# Shaping an antibody against a STAS protein

A tyrosine on one of the target's helices stands out at this site, ringed by light-chain residues of the starting antibody. The target is the sulfate transporter/antisigma-factor antagonist STAS from Micrococcales, possibly just one domain of it, and the binder is an antibody Fv.

Target sequence: MTHGDVRIEDDGYLWVMRGEVDAAVQARHEEQLLQVTRAASRRIVIDLSDVSFMDSGGLRLLYHAADGSPQPPLLKGAPARIRDLLELSGVIGLFTLEDEQEAGASPTAQAGV

Starting antibody: VH: QVQLQESGPGLVKPSETLSLTCTVSGFSDTKFAVHWVRQAPGKGLEWLGVIILSGYTFYNTPFTSRLTISVDTSKNQFSLKLSSVTAADTAVYYCARSAKNQPEHWGQGTLVTVSS VL: EIVLTQSPDFQSVTPKEKVTITCRASQSVLIALHWYQQKPDQSPKLLIKHAKNLESGIPSRFSGSGSGTDFTLTINSLEAEDAATYYCQQRLEFPYTFGQGTKLEIK

Modelled complex:
Amino acid sequence: MTHGDVRIEDDGYLWVMRGEVDAAVQARHEEQLLQVTRAASRRIVIDLSDVSFMDSGGLRLLYHAADGSPQPPLLKGAPARIRDLLELSGVIGLFTLEDEQEAGASPTAQAGV
Amino acid sequence: QVQLQESGPGLVKPSETLSLTCTVSGFSDTKFAVHWVRQAPGKGLEWLGVIILSGYTFYNTPFTSRLTISVDTSKNQFSLKLSSVTAADTAVYYCARSAKNQPEHWGQGTLVTVSS
Amino acid sequence: EIVLTQSPDFQSVTPKEKVTITCRASQSVLIALHWYQQKPDQSPKLLIKHAKNLESGIPSRFSGSGSGTDFTLTINSLEAEDAATYYCQQRLEFPYTFGQGTKLEIK
């Protein structure tokens, strides 16, 4: 894990982010991601599970996904520190979280989490 | 319903420390942020900083050496301390709560006057 | 730091007319721009999130538009109760910043 990257999978509908997602990553990927969003006809899914750092550069990419996706994009696997940033900025309100299902979760939840 | 209440002294002497508490009640969600905003008389809004329940904070640049924002999670109390105050720190101080998919709630504000 | 500049600083307005307030950012904030209303002696109230999304309970005469650097708050048919100061705020990049405010008064 030396620096950040975005891989585009599933014909543009899965964005896999990893490492330090900052202004350099934004500069490298922004135009391509904008092209994907202009053509988007399905919900965009963003996998954050391997992200180690994010700043306003990464937030700009997330805002592009939110603006371009026909439904709120799905966020998968955001690490705690990244999720804190998304909460503070308010951008998280434009997304559906993978674990957003309400009560009625697994019976094992009452023991640990 | 969510309620926020700022409290603290109304008068603080120059060079002393301004201390405020924001008590947040009426909620069931543990994931939210509290912002501190101030407004000098007749002036605009100035964002001071933000904290979440984990204690993560961020301060506006001019305040980084003088401002401490903290939380006591057992009491849902958020504190603001601003050291070395001058007359320029005279303002109404607000706390505001933000959380995913919930309305933003503001306290009523408390006036702090810095005067000899 | 991202500076938000509102225009006008002050406007005397007539009820039932359309009112437009602008906010210009010193650099792009995409859609991370929010609008607040503050009536005299009251706390600010969030009107619009993310440039155009009305908060719950806000009358439909309020609308927002724009992205990037240029944003507009519109009151389509002004009511007397809309006399207030309006602020834009960006939440893309720390430190979060407010515009200087636009005061609307009824003629």

Every structure and every verdict on binding here comes from computation, with no experiment behind it. Residues are numbered sequentially along each chain, not by an antibody convention.

That tyrosine is target Tyr63. A second patch surrounds target Leu88, which meets both the heavy-chain CDR-H2 loop and the light-chain CDR-L3 loop. Each mutant makes one edit to the current lead, the best design so far, beginning with the starting antibody.

## The CDR3 loops

What happens with light-chain Glu93→Ile, which replaces a side chain that rests against target Ser56 and hydrogen-bonds to it? The edit is predicted to weaken binding and is dropped. Isoleucine hardly reaches the serine, and light-chain Tyr96 loses its hydrogen bond to the backbone of target Leu88. This spot probably prefers a polar partner.

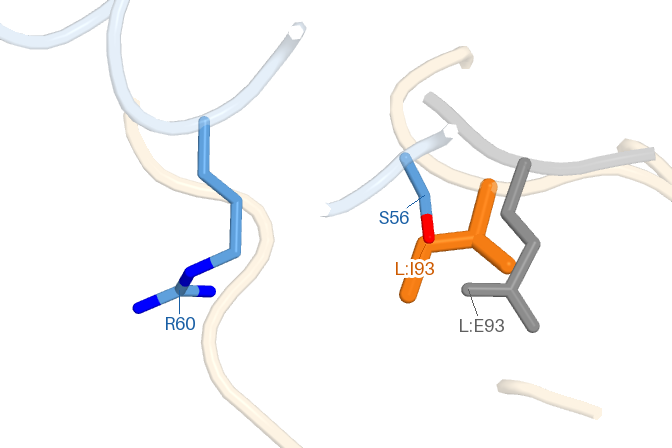
Light-chain Glu93→Ile, with the old side chain in gray, the new one in orange, and target Ser56 and Arg60 in blue. These views use one predicted model apiece and draw its polar contacts as dashes; the discussion ignores those that don't recur across predictions.

Light-chain Tyr96 hydrogen-bonds to the backbone of target Leu88 and Ser89, so how does Tyr96→Trp fare? Predicted binding is essentially unchanged, and the current lead stays. Tryptophan lies against the same two residues without those bonds, suggesting that a broader aromatic face can compensate for the missing hydroxyl.

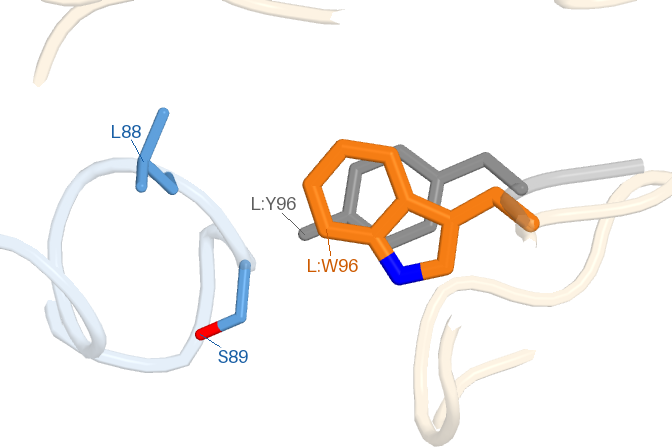
Light-chain Tyr96→Trp beside target Leu88 and Ser89.

What about light-chain Tyr96→Arg, which offers the same stretch of target backbone a different hydrogen-bond donor? This is predicted to weaken binding, so tyrosine remains. Arginine touches target Ser89 and bonds to its backbone, but the bond to target Leu88 disappears and the antibody shifts. Since tryptophan manages with neither bond, an uncharged ring may matter more here than hydrogen bonding.

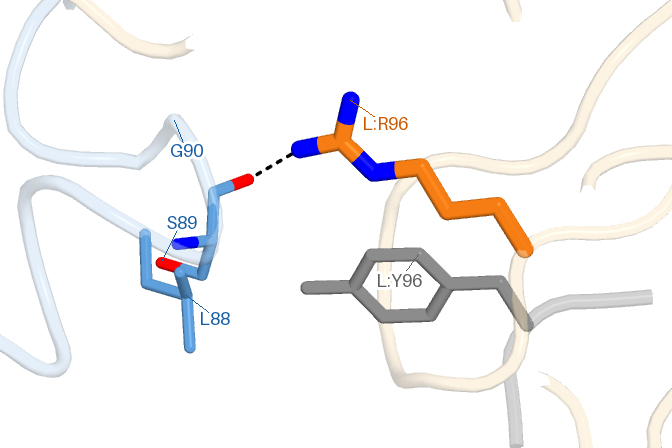
Light-chain Tyr96→Arg with target Leu88, Ser89 and Gly90.

Heavy-chain Lys100 lies along target Ile92 and Leu97, hydrogen-bonds to the backbone of target Phe95 and forms a salt bridge with target Glu100. What does Lys100→Met do? It is predicted to weaken binding greatly and is discarded. The mutant cannot be placed reliably on the target, so its contacts are unknown. Methionine resembles lysine's hydrocarbon stem but lacks the charged tip, which is probably the critical loss.

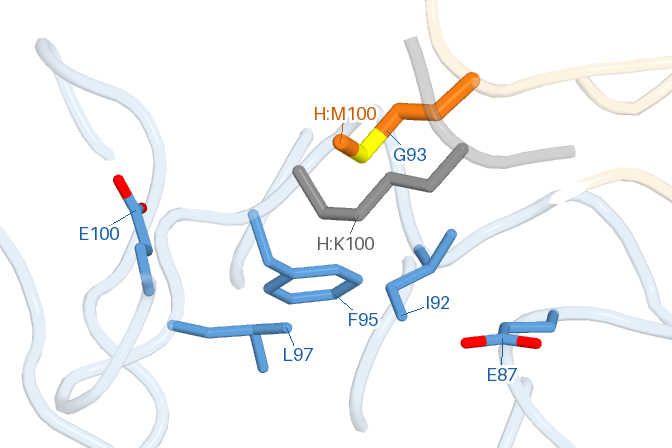
Heavy-chain Lys100→Met with target residues including Ile92, Phe95, Leu97 and Glu100.

## The rim of the site and the target tyrosine

Light-chain Ser28 hydrogen-bonds to target Arg60 through its own backbone, so what follows from Ser28→Tyr? Binding is predicted to weaken, and serine stays. The backbone bond survives, but contacts vanish elsewhere, including those of heavy-chain Tyr56 with target Leu88 and light-chain His50 with target Tyr63. Nothing local explains the result, though the large ring may disturb how the antibody sits.

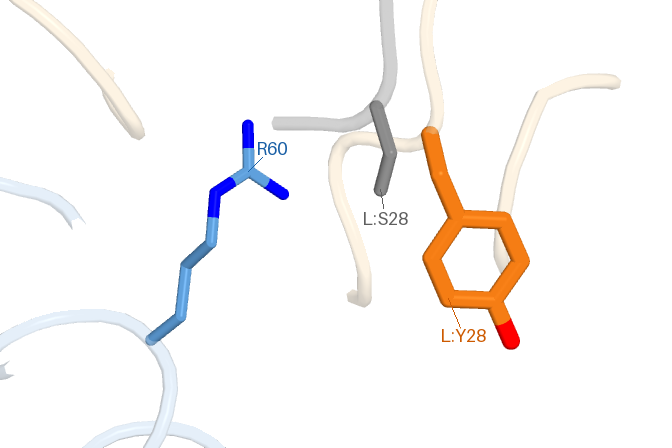
Light-chain Ser28→Tyr next to target Arg60.

How does heavy-chain Ser54→Lys perform, where the serine only grazes target Asp84? The edit is predicted to weaken binding sharply and is not kept. Although a positive charge near an aspartate looks attractive, no dependable arrangement of the complex emerges, leaving no contacts to explain the loss.

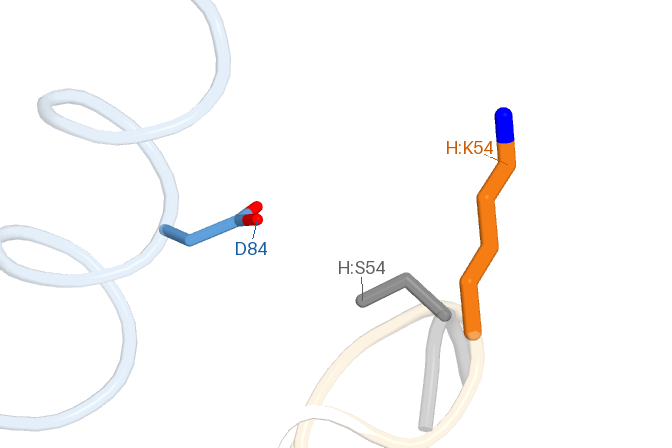
Heavy-chain Ser54→Lys near target Asp84, with the mutant laid onto the earlier design's pose.

Light-chain His50 hydrogen-bonds to target Tyr63 and touches both that ring and target Leu94. What comes of His50→Trp? Predicted binding holds about level, so histidine is retained. Tryptophan gives up the hydrogen bond, keeps both packing partners and also reaches target Gly90. With other contacts appearing and disappearing across the interface, gains and losses seem to cancel.

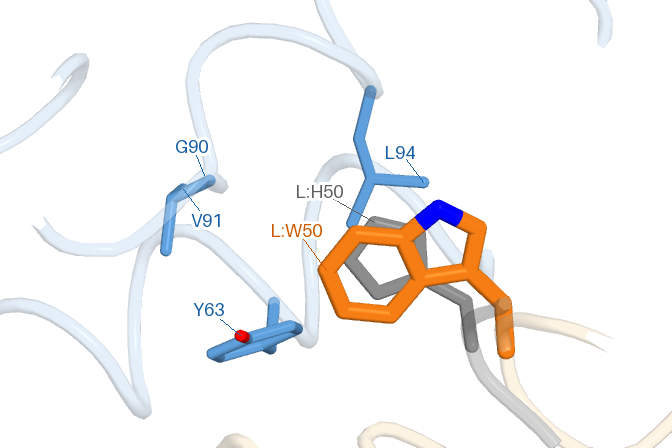
Light-chain His50→Trp among target Tyr63, Gly90, Val91 and Leu94.

What is the effect of light-chain Leu92→Gly, which removes a side chain nestled against target Arg60 and Tyr63? It is predicted to weaken binding, and the current lead stands. Glycine scarcely meets the tyrosine, light-chain His50 stops packing against that ring, and light-chain Glu93 loses its bond to target Ser56. Leucine likely both fills space and steadies its neighbours, whereas glycine leaves a gap and a more flexible loop.

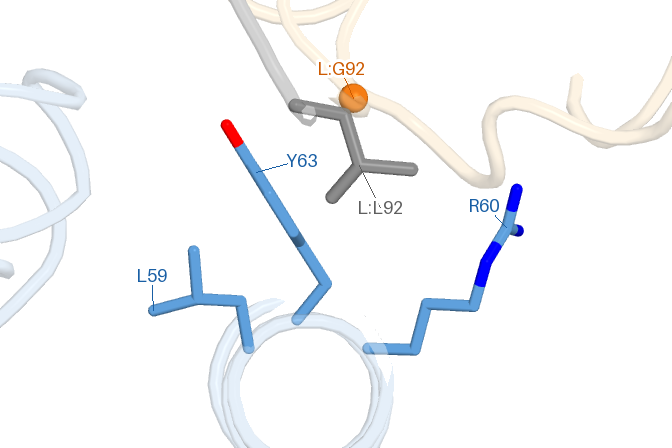
Light-chain Leu92→Gly facing target Leu59, Arg60 and Tyr63.

Back at the heavy-chain serine that brushes target Asp84, what does Ser54→Arg bring? The prediction is that it weakens binding, though less than lysine does, and it is set aside. Arginine packs against the aspartate and forms a salt bridge with it, while heavy-chain Tyr56 loses touch with target Leu88. Long, positive side chains appear to suit this position poorly, perhaps because an exposed salt bridge repays little of the cost of accommodating them.

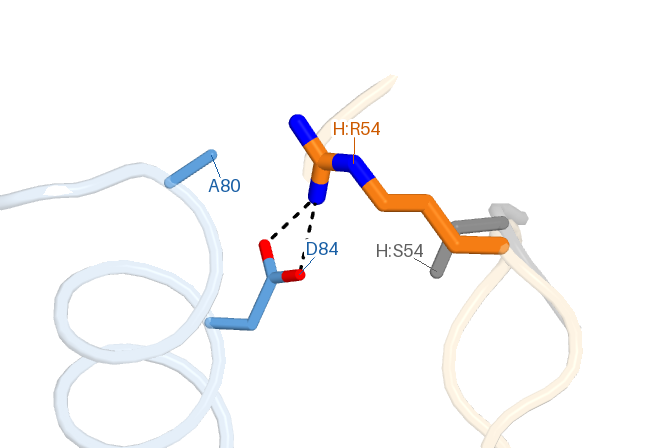
Heavy-chain Ser54→Arg with target Ala80 and Asp84.

How does light-chain Glu93→Leu turn out, with a differently branched hydrocarbon replacing the hydrogen-bond partner of target Ser56? Binding is predicted to weaken severely, so glutamate stays. Leucine touches the serine but cannot bond to it, and light-chain Leu92 loses its contact with target Arg60. Both hydrophobic replacements point to a need for glutamate's polarity, and perhaps for its negative charge near that arginine.

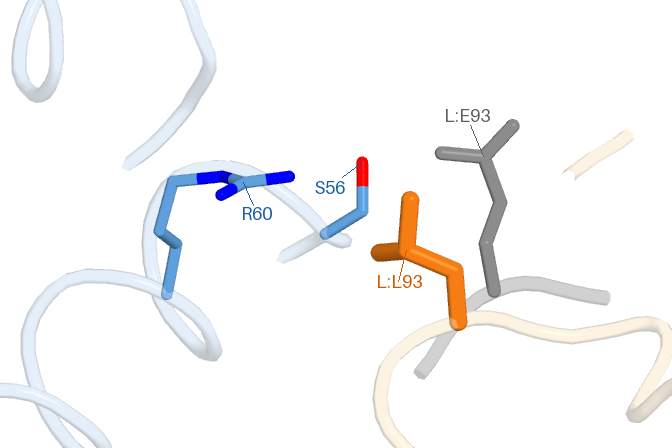
Light-chain Glu93→Leu beside target Ser56 and Arg60.

## Light-chain packing along the tyrosine's helix

Light-chain Leu30 sits against target Arg60, Tyr63 and His64, so what happens when Leu30→Val shortens it? The edit is predicted to strengthen binding, and this mutant becomes the current lead. Valine keeps all three contacts. In addition, light-chain Gln27 hydrogen-bonds to target Arg60, while target Asp67 gains packing from light-chain Ile31 and a salt bridge from light-chain Lys52. The smaller side chain plausibly lets the surrounding loops settle closer to the helix.

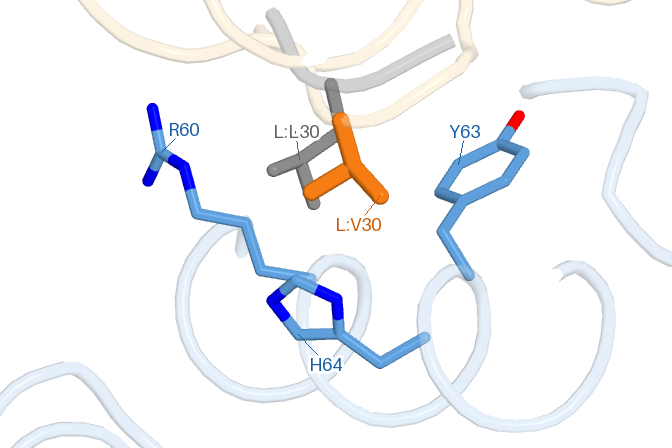
Light-chain Leu30→Val against target Arg60, Tyr63 and His64.

Next door, light-chain Ile31 now contacts target Tyr63 and Asp67. What does Ile31→Leu change? It makes little difference to predicted binding and is not carried forward. Leucine meets the same two residues, while heavy-chain Tyr56 exchanges target Leu88 for target Arg81 and light-chain His50 gains a hydrogen bond to target Tyr63. The two equally sized side chains seem interchangeable here.

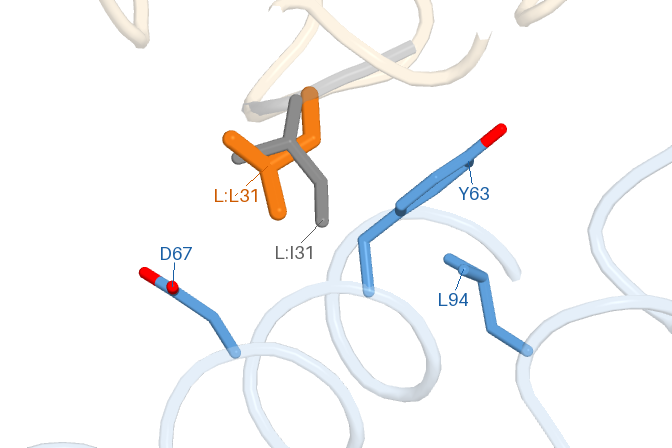
Light-chain Ile31→Leu with target Tyr63, Asp67 and Leu94.

What results from light-chain Leu92→His, given that the leucine touches target Leu59, Arg60 and Tyr63 in the current lead? Histidine is predicted to weaken binding, so leucine is kept. The new ring holds the arginine and tyrosine but misses target Leu59. The recently gained links from light-chain Gln27 and Lys52 also break, although other contacts form. Taken with the glycine mutant, this suggests that the position needs both bulk and a nonpolar surface.

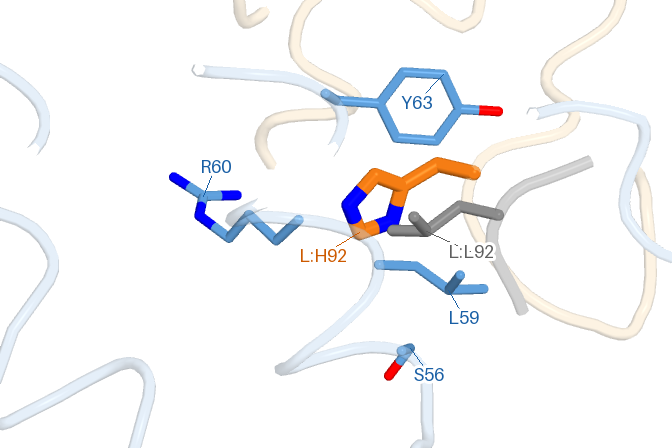
Light-chain Leu92→His among target Ser56, Leu59, Arg60 and Tyr63.

## The CDR1 loops and CDR-H2

Heavy-chain Ala33 makes only glancing contact with target Leu88, so how does the longer side chain of Ala33→Met fare? Binding is predicted to stay much the same, and the current lead is unchanged. Methionine does reach the leucine, but heavy-chain Val50 and Tyr56 both lose contact with it. The added bulk apparently just replaces packing that its neighbours already supply.

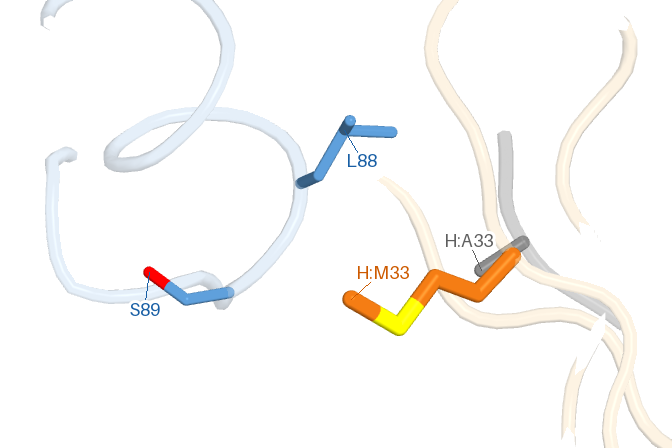
Heavy-chain Ala33→Met near target Leu88 and Ser89, with the old binder laid onto the new pose.

And what of heavy-chain Ile52→Val, which trims one carbon from a side chain lying against target Asp84 and Leu88? This edit is predicted to strengthen binding, and it joins light-chain Val30 in the current lead. Valine retains both partners. Around it, heavy-chain Ala33 now packs against target Leu88, heavy-chain Ser54 hydrogen-bonds to target Asp84, and heavy-chain Tyr56 meets target Arg81. A little less bulk probably allows these neighbours a closer fit.

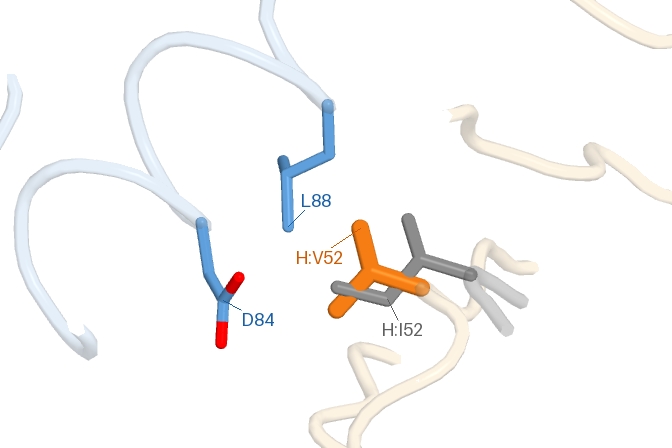
Heavy-chain Ile52→Val against target Asp84 and Leu88.

What does light-chain Ala32→Gly do by removing the methyl group that rests on target Tyr63? Binding is predicted to weaken, so alanine remains. Glycine is left almost out of reach of the ring, light-chain Val30 loses target Arg60, and light-chain Leu92 loses target Leu59. A new hydrogen bond from the backbone of light-chain Arg91 to the tyrosine seems too little to replace that snug packing.

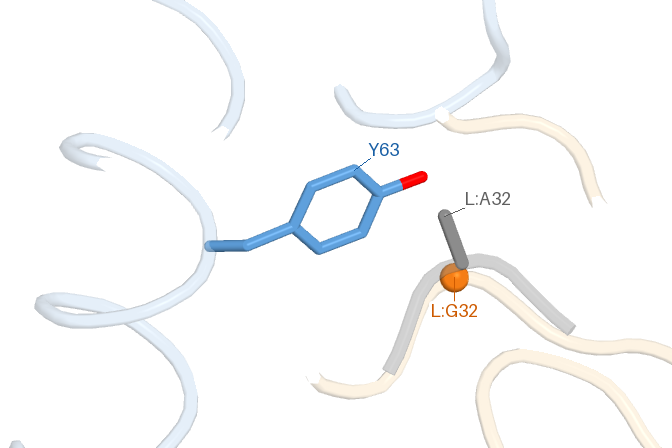
Light-chain Ala32→Gly beside target Tyr63.

Heavy-chain Gly55 has no lasting contact with the target, so what follows from Gly55→Glu? The edit is predicted to weaken binding drastically and is rejected. Glutamate finds no stable partner either, yet the antibody shifts: heavy-chain Ala33 and Val50 leave target Leu88, and heavy-chain Val52 leaves target Asp84. New salt bridges elsewhere do not make up the difference. The loop may need a backbone shape that favors glycine, or the added charge may be unwelcome near the target's acidic residues.

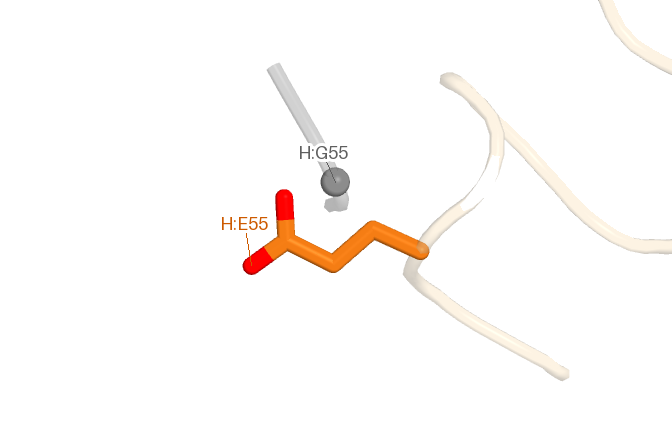
Heavy-chain Gly55→Glu, with no target residue close enough to be drawn.

## The whole interface

Which design comes out best overall? It carries light-chain Leu30→Val and heavy-chain Ile52→Val, which together are predicted to strengthen binding greatly over the start, and its interface is modelled with confidence.

Final antibody: VH: QVQLQESGPGLVKPSETLSLTCTVSGFSDTKFAVHWVRQAPGKGLEWLGVIVLSGYTFYNTPFTSRLTISVDTSKNQFSLKLSSVTAADTAVYYCARSAKNQPEHWGQGTLVTVSS VL: EIVLTQSPDFQSVTPKEKVTITCRASQSVVIALHWYQQKPDQSPKLLIKHAKNLESGIPSRFSGSGSGTDFTLTINSLEAEDAATYYCQQRLEFPYTFGQGTKLEIK

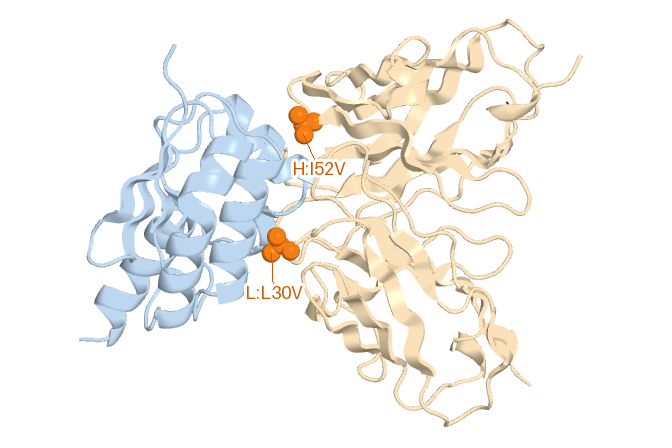
The final complex, with the target in pale blue, the antibody in pale orange and the side chains that differ from the start as orange spheres.

So what does this target want from a binder? The predictions favor compact, nonpolar packing around target Tyr63 and Leu88. Valine suits light-chain position 30 and heavy-chain position 52, where it keeps the existing contacts while neighbours gain new ones. Trimming has a limit, however: light-chain Ala32 and Leu92 both fare better than glycine. Extra bulk at heavy-chain position 33 or light-chain position 50 brings no clear predicted gain.

Around these patches, the predictions favor lysine at heavy-chain position 100, reaching target Glu100 and the backbone of target Phe95, and glutamate at light-chain position 93, which pairs with target Ser56 and Arg60 in the final model. Light-chain position 96 does best with an aromatic ring, and heavy-chain Ser54 and Gly55 are best left small. The edits to avoid are hydrophobic replacements for those two charged residues, a large ring at light-chain position 28, histidine at light-chain position 92, and long, charged side chains at the tip of CDR-H2, even where a salt bridge is within reach.